The target is a winged helix-turn-helix transcriptional regulator from Actinomycetota.

Target sequence: MAAMFKVLADPTRLRLLSLIASVPEGEVCACDLTEPVVRSQPTVSHHLSVLVKAGLIRREQRGKWAWFQISPAESEFVRFVLGSEPPSARRPGSQEG

Starting binder sequence: PLGPAEQRRRNNAMILQVLVAIFAFAIRKAAAASPAGRLPPAEIRRRIRRGYADNLPFMRRVGIEVTEDEFMRRRLHRLQ

Folding the sequences together gives this model.
């Protein structure tokens, strides 16, 4: 668990994990992740690689873009760590940076 | 928009919550795997203290200031 903390103790990586965990379809294209975290694509790609190596997300290349989903075996852990904070409480129309 | 100091405070609070959650989850899994379905309270406290000590250097490096007692209290709340 100490190694997992170091993976997750980064604000950008936590936001990326949260974004991937929150999509109803269960997967998200890397192309949709740069704007929400306000980072360059190479930076986002690096953070996603760290999450893949940690086993928290899976990468699937579909043509030019990689797609990501929470690893099914880690779904309980991810939900627990990200908290039970209601995703709709202040998020859909009142997200503050 | 948040200023840099306030953003750092928010980030650090989030990181602390994550640390507490990771160790609480590990304790829940260990308890579920135990023959009795739970861990003795002394064992829970021992694991929380170890987690605090193991991560204190990192928490200090990023500016997270939390006492062992507060860390213990947050972990026990999370386990409930």
């Amino acid at each position: 668990m100490a190694a997992m903390f170091k993976v997750l103790a980064d604000p950008t990586r936590l936001r990326l994990l949260s974004l991937i965990a929150s999509v109803p379809e269960g997967e998200v294209c890397a192309c949709d992740l740069t704007e929400p975290v306000v980072r360059s694509q190479p930076t986002v790609s690096h953070h996603l690689s760290v999450l893949v190596k940690a086993g928290l997300i899976r990468r699937e290349q579909r043509g030019k873009w990689a797609w990501f989903q929470i690893s099914p075996a880690e779904s309980e852990f991810v939900r627990f760590v990200l908290g039970s904070e209601p995703p709709s409480a202040r998020r859909p129309g009142s997200q503050e940076g | 928009p948040l200023g840099p100091a306030e953003q750092r405070r928010r980030n650090n609070a989030m990181i602390l919550q994550v640390l507490v959650a990771i160790f609480a989850f590990a304790i829940r899994k260990a308890a579920a795997a135990s023959p009795a379905g739970r861990l003795p309270p002394a064992e829970i406290r021992r694991r929380i203290r170890r987690g605090y000590a193991d991560n204190l250097p990192f928490m200090r490096r990023v500016g997270i200031e939390v006492t062992e007692d507060e860390f213990m209290r947050r972990r026990l709340h999370r386990l409930q």

All structures and binding outcomes described here were computed rather than measured.

The first trial changed the binder's isoleucine 22 to methionine. The isoleucine, on helix 1, lay against the target's Met1, Phe5, Leu8, Phe77 and Val81. When this swap was made, predicted binding stayed about level. Methionine reached the target's Met4 but let go of Val81, apparently an even exchange of hydrophobic contacts. The starting design remained the best so far.

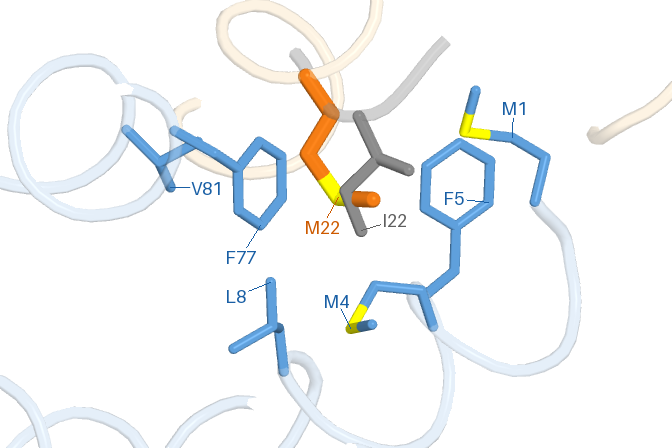
Isoleucine 22 to methionine, with the old side chain in gray, the new one in orange, and target Met1, Met4, Phe5, Leu8, Phe77 and Val81 in blue. These views use one predicted model apiece and draw its polar contacts as dashes; the text counts only contacts that most of the models share.

The second trial changed phenylalanine 25 to aspartate on binder helix 1, where the ring touched the target's Glu76, Phe77 and Phe80. Following the swap, the complex showed severely impaired predicted binding. The binder could not be placed reliably, so no new contacts could be read. Replacing an aromatic ring with a negative charge beside two phenylalanines and a glutamate was probably costly, and Phe25 stayed.

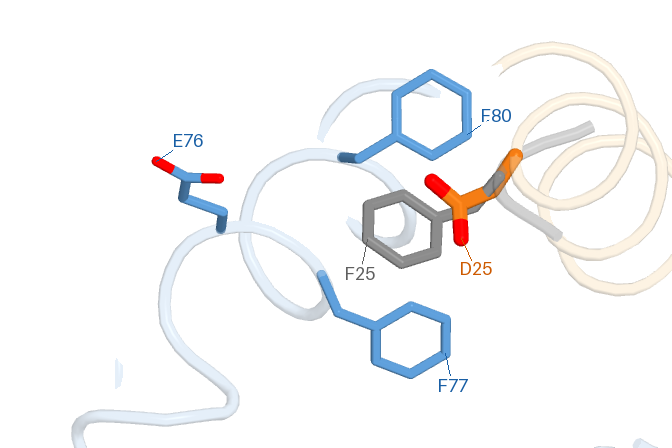
Phenylalanine 25 to aspartate, with target Glu76, Phe77 and Phe80.

The third trial changed phenylalanine 58 to glutamate on binder helix 2. The phenylalanine had rested on the target's Phe5 and Ala9. The outcome was a gain in predicted binding. Glutamate lay against the target's Phe5 and Lys6, while binder Asn55 picked up target Ala2 and binder Met59 picked up target Phe5. An acid near lysine may have helped, although no salt bridge was seen, as may the closer fit of helix 2. This became the best design so far.

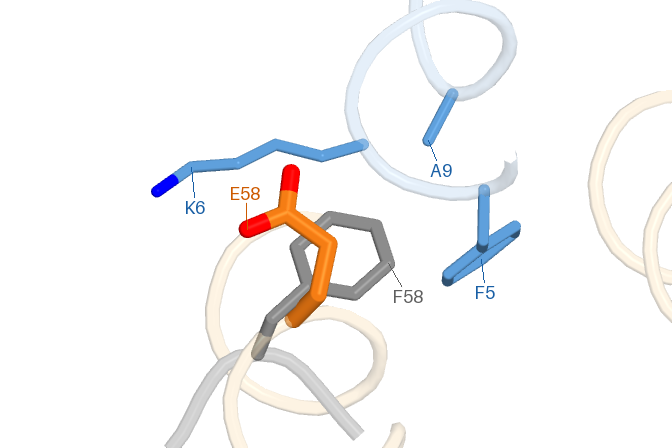
Phenylalanine 58 to glutamate, with target Phe5, Lys6 and Ala9.

The fourth trial changed isoleucine 15 to tryptophan on binder helix 1, where it met the target's Phe5, Ala9 and Pro11. As a result, much predicted affinity was lost. No dependable bound arrangement emerged, perhaps because the double ring was too bulky for the space isoleucine had filled. The swap was dropped.

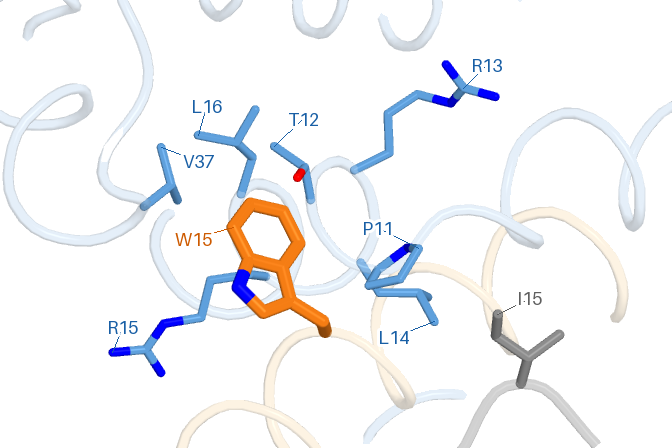
Isoleucine 15 to tryptophan, with the variant laid onto the earlier design's pose and target Pro11, Thr12, Arg13 and Leu14 among the residues drawn.

The fifth trial changed isoleucine 22 to methionine again, now in a binder carrying Glu58. Here the isoleucine touched the target's Met4, Leu8, Phe77 and Val81. With the swap made, predicted binding went up. Methionine gave up the target's Leu8 and added Met1 and Phe5, while binder Ile15 lost target Pro11 and binder Ala26 lost target Met1. The flexible side chain may have suited the way the binder sat once Glu58 was present, a reminder that a swap's value can depend on the surrounding sequence. Met22 joined Glu58 in the best design so far.

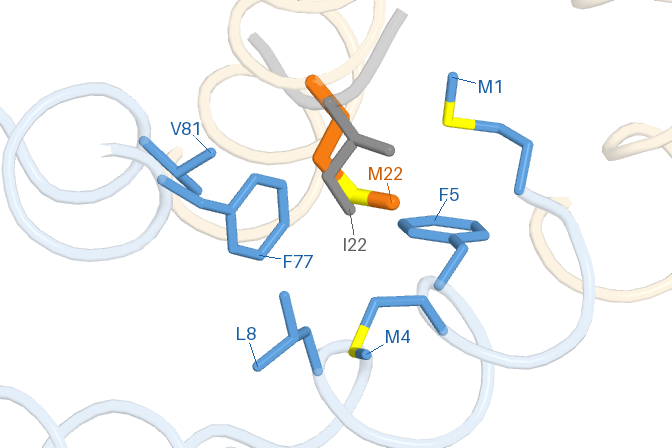
Isoleucine 22 to methionine, with target Met1, Met4, Phe5, Leu8, Phe77 and Val81.

The sixth trial changed alanine 21 to isoleucine on binder helix 1. The alanine sat against the target's Phe80 and Val81. Following this swap, modelled binding was far weaker, and the binder's position became uncertain. A branched side chain probably could not fit where a single methyl group already reached the target. Ala21 was retained.

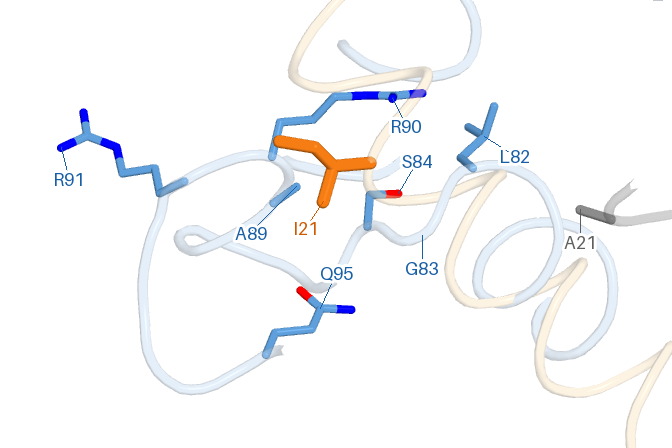
Alanine 21 to isoleucine, with the variant laid onto the earlier design's pose and target Leu82, Gly83 and Ser84 among the residues drawn.

The seventh trial changed asparagine 55 to histidine on binder helix 2, where it touched the target's Ala2 and Phe5. The outcome was a loss of predicted binding. Histidine kept both contacts and added the target's Met1, so the contacts alone did not explain the loss. The ring may have fitted less comfortably than the amide, and it was not kept.

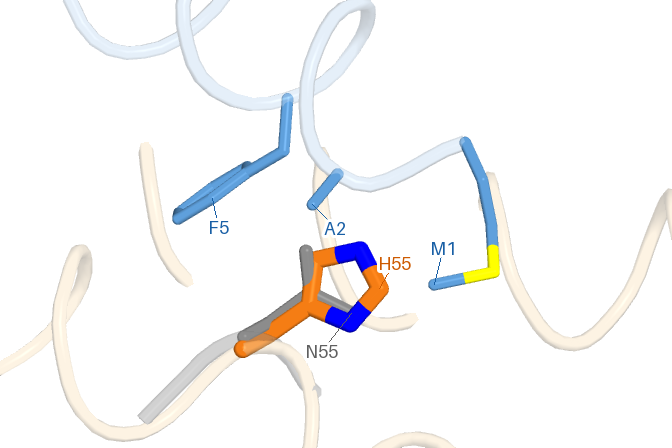
Asparagine 55 to histidine, with target Met1, Ala2 and Phe5.

The eighth trial changed the binder's isoleucine 15 to tyrosine. The isoleucine now lay on the target's Phe5 and Ala9. As a result of the swap, predicted affinity fell. Tyrosine held those contacts and spread onto the target's Asp10, Pro11 and Leu14, while binder Asn11 parted from target Pro11. Taken with tryptophan, this suggested that large rings crowded the site. Ile15 stayed.

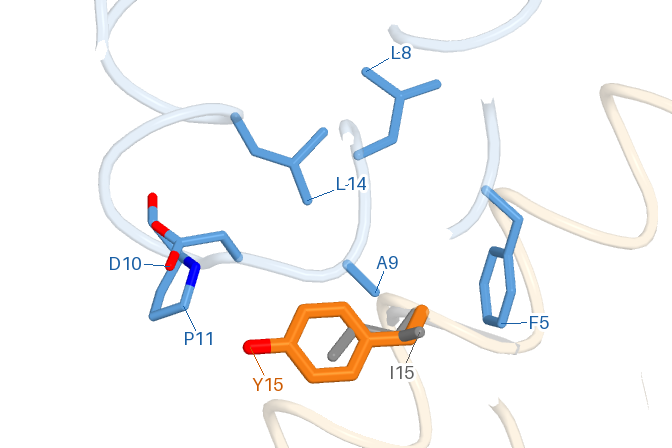
Isoleucine 15 to tyrosine, with the old binder laid onto the new pose beside target Phe5, Leu8, Ala9, Asp10, Pro11 and Leu14.

The ninth trial changed the binder's glutamate 58 to tryptophan, at the contact with target Phe5 and Lys6. When this swap was made, predicted binding went down sharply. Tryptophan only grazed those residues, and binder Asn55 and Met59 lost their respective contacts with target Ala2 and Phe5. Those contacts had appeared when phenylalanine left position 58, so a bulky ring there may have held helix 2 away. Glu58 was kept.

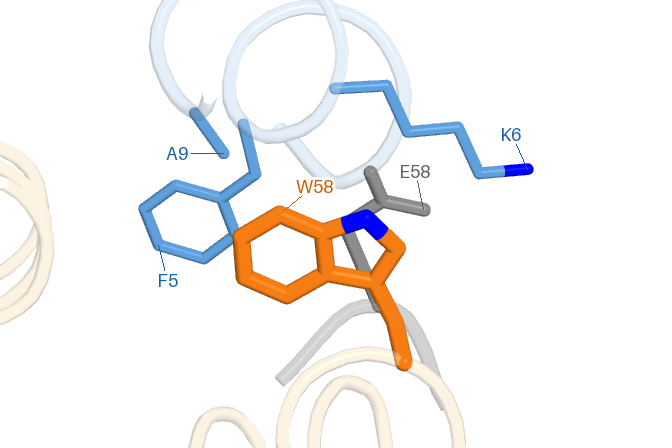
Glutamate 58 to tryptophan, with target Phe5, Lys6 and Ala9.

The tenth trial changed lysine 29 to arginine on binder helix 1. The lysine formed a salt bridge with the target's Glu76. Following the swap, the complex showed essentially unchanged predicted binding. Arginine made no lasting contact with the target, which suggested that the bridge contributed little. The swap was not carried forward.

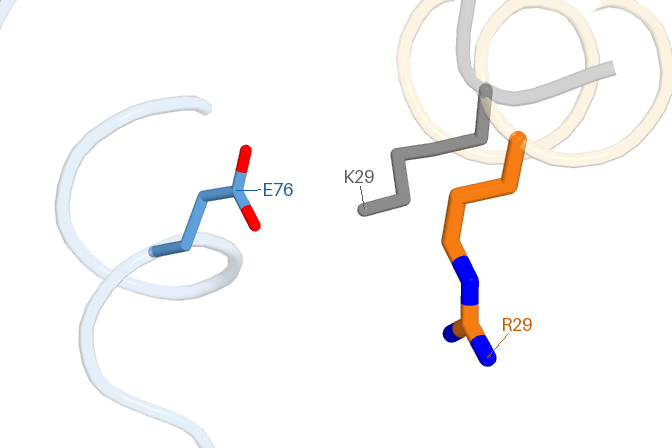
Lysine 29 to arginine, with target Glu76.

The eleventh trial changed the binder's glutamate 58 to aspartate, shortening the side chain that lay on target Phe5 and Lys6. The outcome was weaker predicted binding. Aspartate touched the same residues and carried the same charge, so the difference probably lay in reach, with glutamate's extra methylene allowing a better fit. Glu58 stayed.

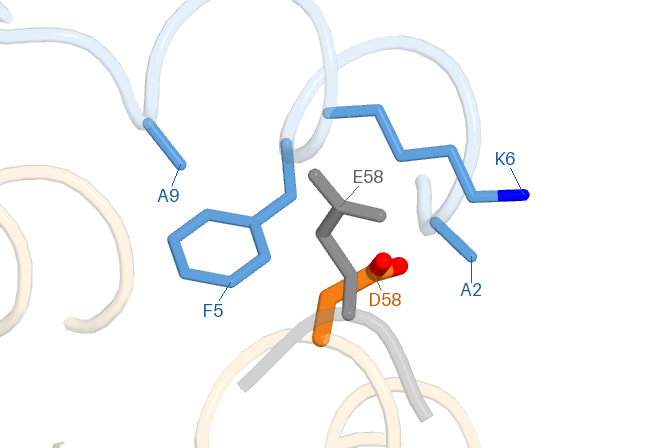
Glutamate 58 to aspartate, with target Ala2, Phe5, Lys6 and Ala9.

The twelfth trial changed aspartate 54 to valine on binder helix 2, where the aspartate only brushed the target's Ala2. As a result, predicted affinity was neither clearly gained nor lost. Valine settled against that alanine, but so small a contact presumably added little. The best design so far was unchanged.

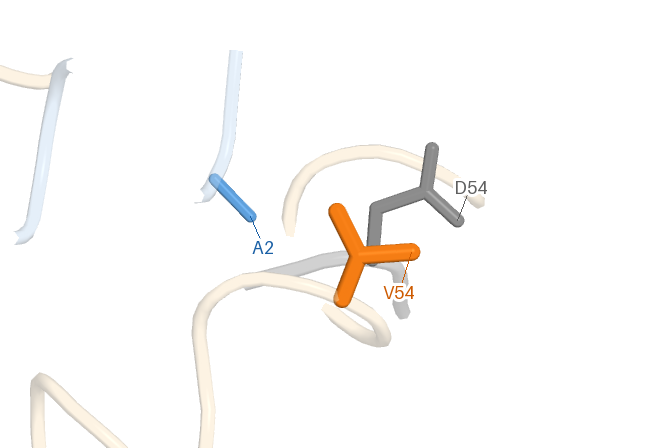
Aspartate 54 to valine, with target Ala2.

The thirteenth trial changed the binder's asparagine 55 to phenylalanine, at the contact with target Ala2 and Phe5. With this swap made, predicted binding dropped steeply. Like histidine, phenylalanine kept both contacts and added the target's Met1. The contacts again gave no explanation, though the larger, less polar ring may have been an even poorer substitute for the amide. It was set aside.

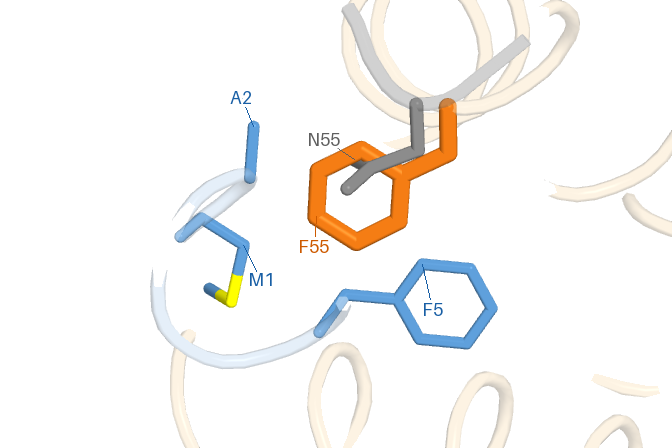
Asparagine 55 to phenylalanine, with target Met1, Ala2 and Phe5.

The fourteenth trial changed valine 18 to isoleucine on binder helix 1, amid the target's Leu8, Leu14 and Val81. Following the swap, modelled binding was much the same. Isoleucine met the same residues, so this hydrophobic patch seemed to accept an extra carbon without rewarding it. Val18 remained.

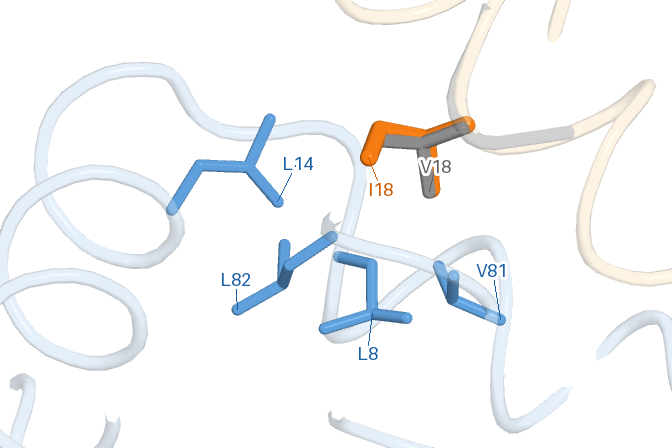
Valine 18 to isoleucine, with target Leu8, Leu14, Val81 and Leu82.

The fifteenth trial changed the binder's phenylalanine 25 to serine. The ring lay against the target's Glu76, Phe77 and Phe80. The outcome was a loss of predicted binding. Serine still touched both target phenylalanines but no longer reached Glu76, and a small polar group probably covered their rings poorly. The swap was discarded.

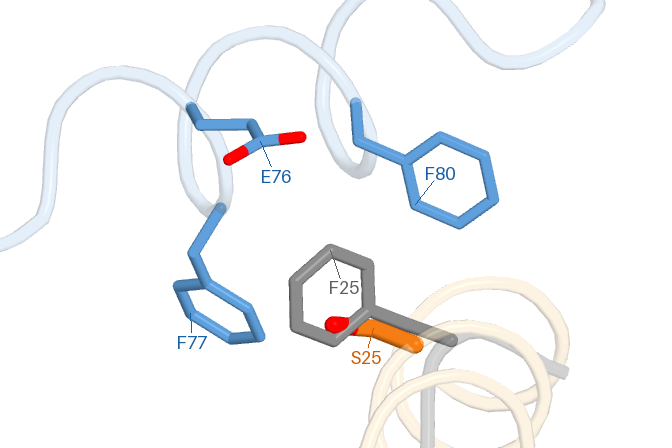
Phenylalanine 25 to serine, with target Glu76, Phe77 and Phe80.

The sixteenth trial changed the same phenylalanine 25 to tryptophan, again facing target Glu76, Phe77 and Phe80. As a result, predicted affinity hardly moved. Tryptophan preserved all of these contacts. Set beside aspartate and serine, this suggested that the site favored a large aromatic surface and that either ring would serve. The binder kept Phe25.

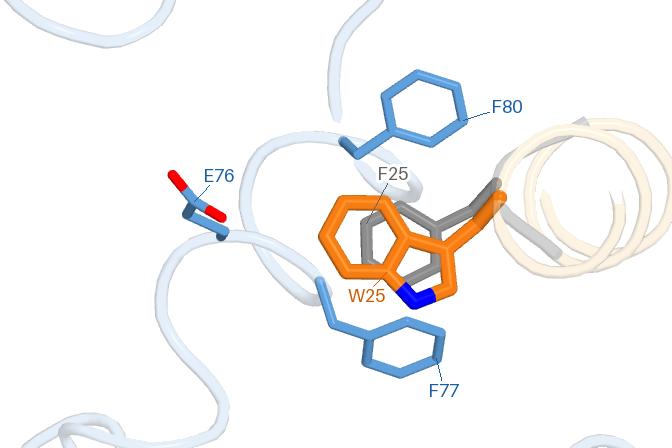
Phenylalanine 25 to tryptophan, with target Glu76, Phe77 and Phe80.

The seventeenth trial changed phenylalanine 23 to isoleucine on binder helix 1, where it touched the target's Met1. When this swap was made, predicted binding rose greatly. Isoleucine also touched only Met1, so the contacts did not account for the gain. The smaller side chain may have fitted better against that methionine or within the binder's own fold. Ile23 joined Met22 and Glu58 in the best design so far.

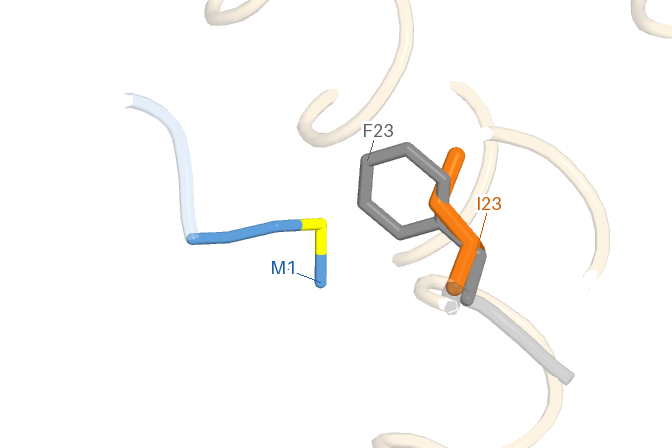
Phenylalanine 23 to isoleucine, with target Met1.

The eighteenth trial changed arginine 28 to lysine on binder helix 1. The arginine leaned on the target's Phe80. Following the swap, the complex showed no real change in predicted binding. Lysine only skimmed the ring, suggesting that this contact mattered little. Arg28 was retained.

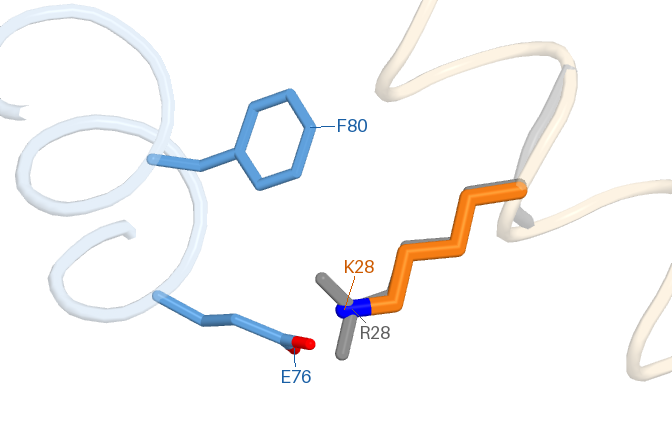
Arginine 28 to lysine, with target Glu76 and Phe80.

The nineteenth trial changed the binder's asparagine 55 to aspartate. In this design the asparagine touched only the target's Phe5. The outcome was a large loss of predicted binding. Aspartate kept that contact and formed a hydrogen bond to the backbone of target Ala2, while binder Ile15 gained target Pro11 and binder Met22 gained target Leu8. These additions did not explain the loss, but partly burying a charge may have cost more than they returned. Asn55 stayed.

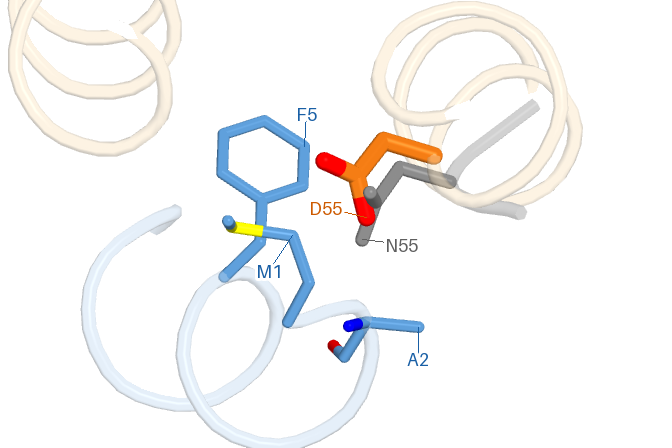
Asparagine 55 to aspartate, with target Met1, Ala2 and Phe5.

The best design overall came from the seventeenth trial and was predicted to bind far better than the start. It combined phenylalanine 58 to glutamate, isoleucine 22 to methionine and phenylalanine 23 to isoleucine.

Final binder sequence: PLGPAEQRRRNNAMILQVLVAMIAFAIRKAAAASPAGRLPPAEIRRRIRRGYADNLPEMRRVGIEVTEDEFMRRRLHRLQ

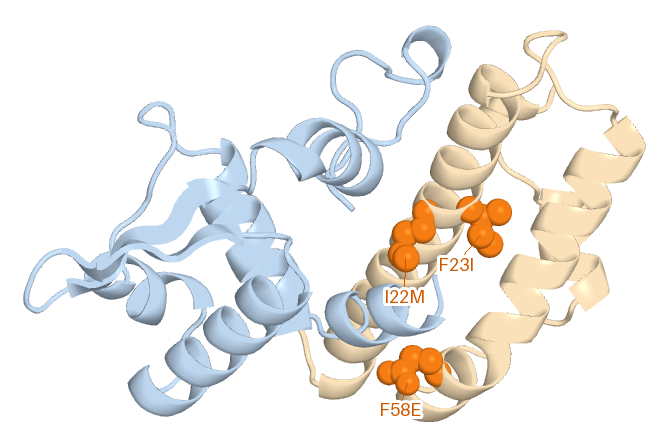
The whole final complex, with the target in pale blue, the binder in pale orange and the side chains that differ from the start as orange spheres.

The predictions favored a binder whose helix 1 laid closely sized hydrophobic side chains on the target. These were isoleucine at 15 against target Phe5 and Ala9, valine or isoleucine at 18 against target Leu8, Leu14 and Val81, alanine at 21 against target Phe80 and Val81, and phenylalanine or tryptophan at 25 against target Phe77 and Phe80. Near the target's Met1, they favored isoleucine at 23 and, once Glu58 was present, methionine at 22. On binder helix 2 they preferred polar side chains, with neutral asparagine at 55 beside target Phe5 and glutamate at 58 beside target Phe5 and Lys6. The swaps tried at binder positions 28, 29 and 54 made little difference.

The choices to avoid in the binder, by these predictions, were rings at 15, 55 and 58, phenylalanine at 23, added bulk at 21, small polar or acidic residues at 25, and aspartate at 55 or 58, even where they touched more of the target.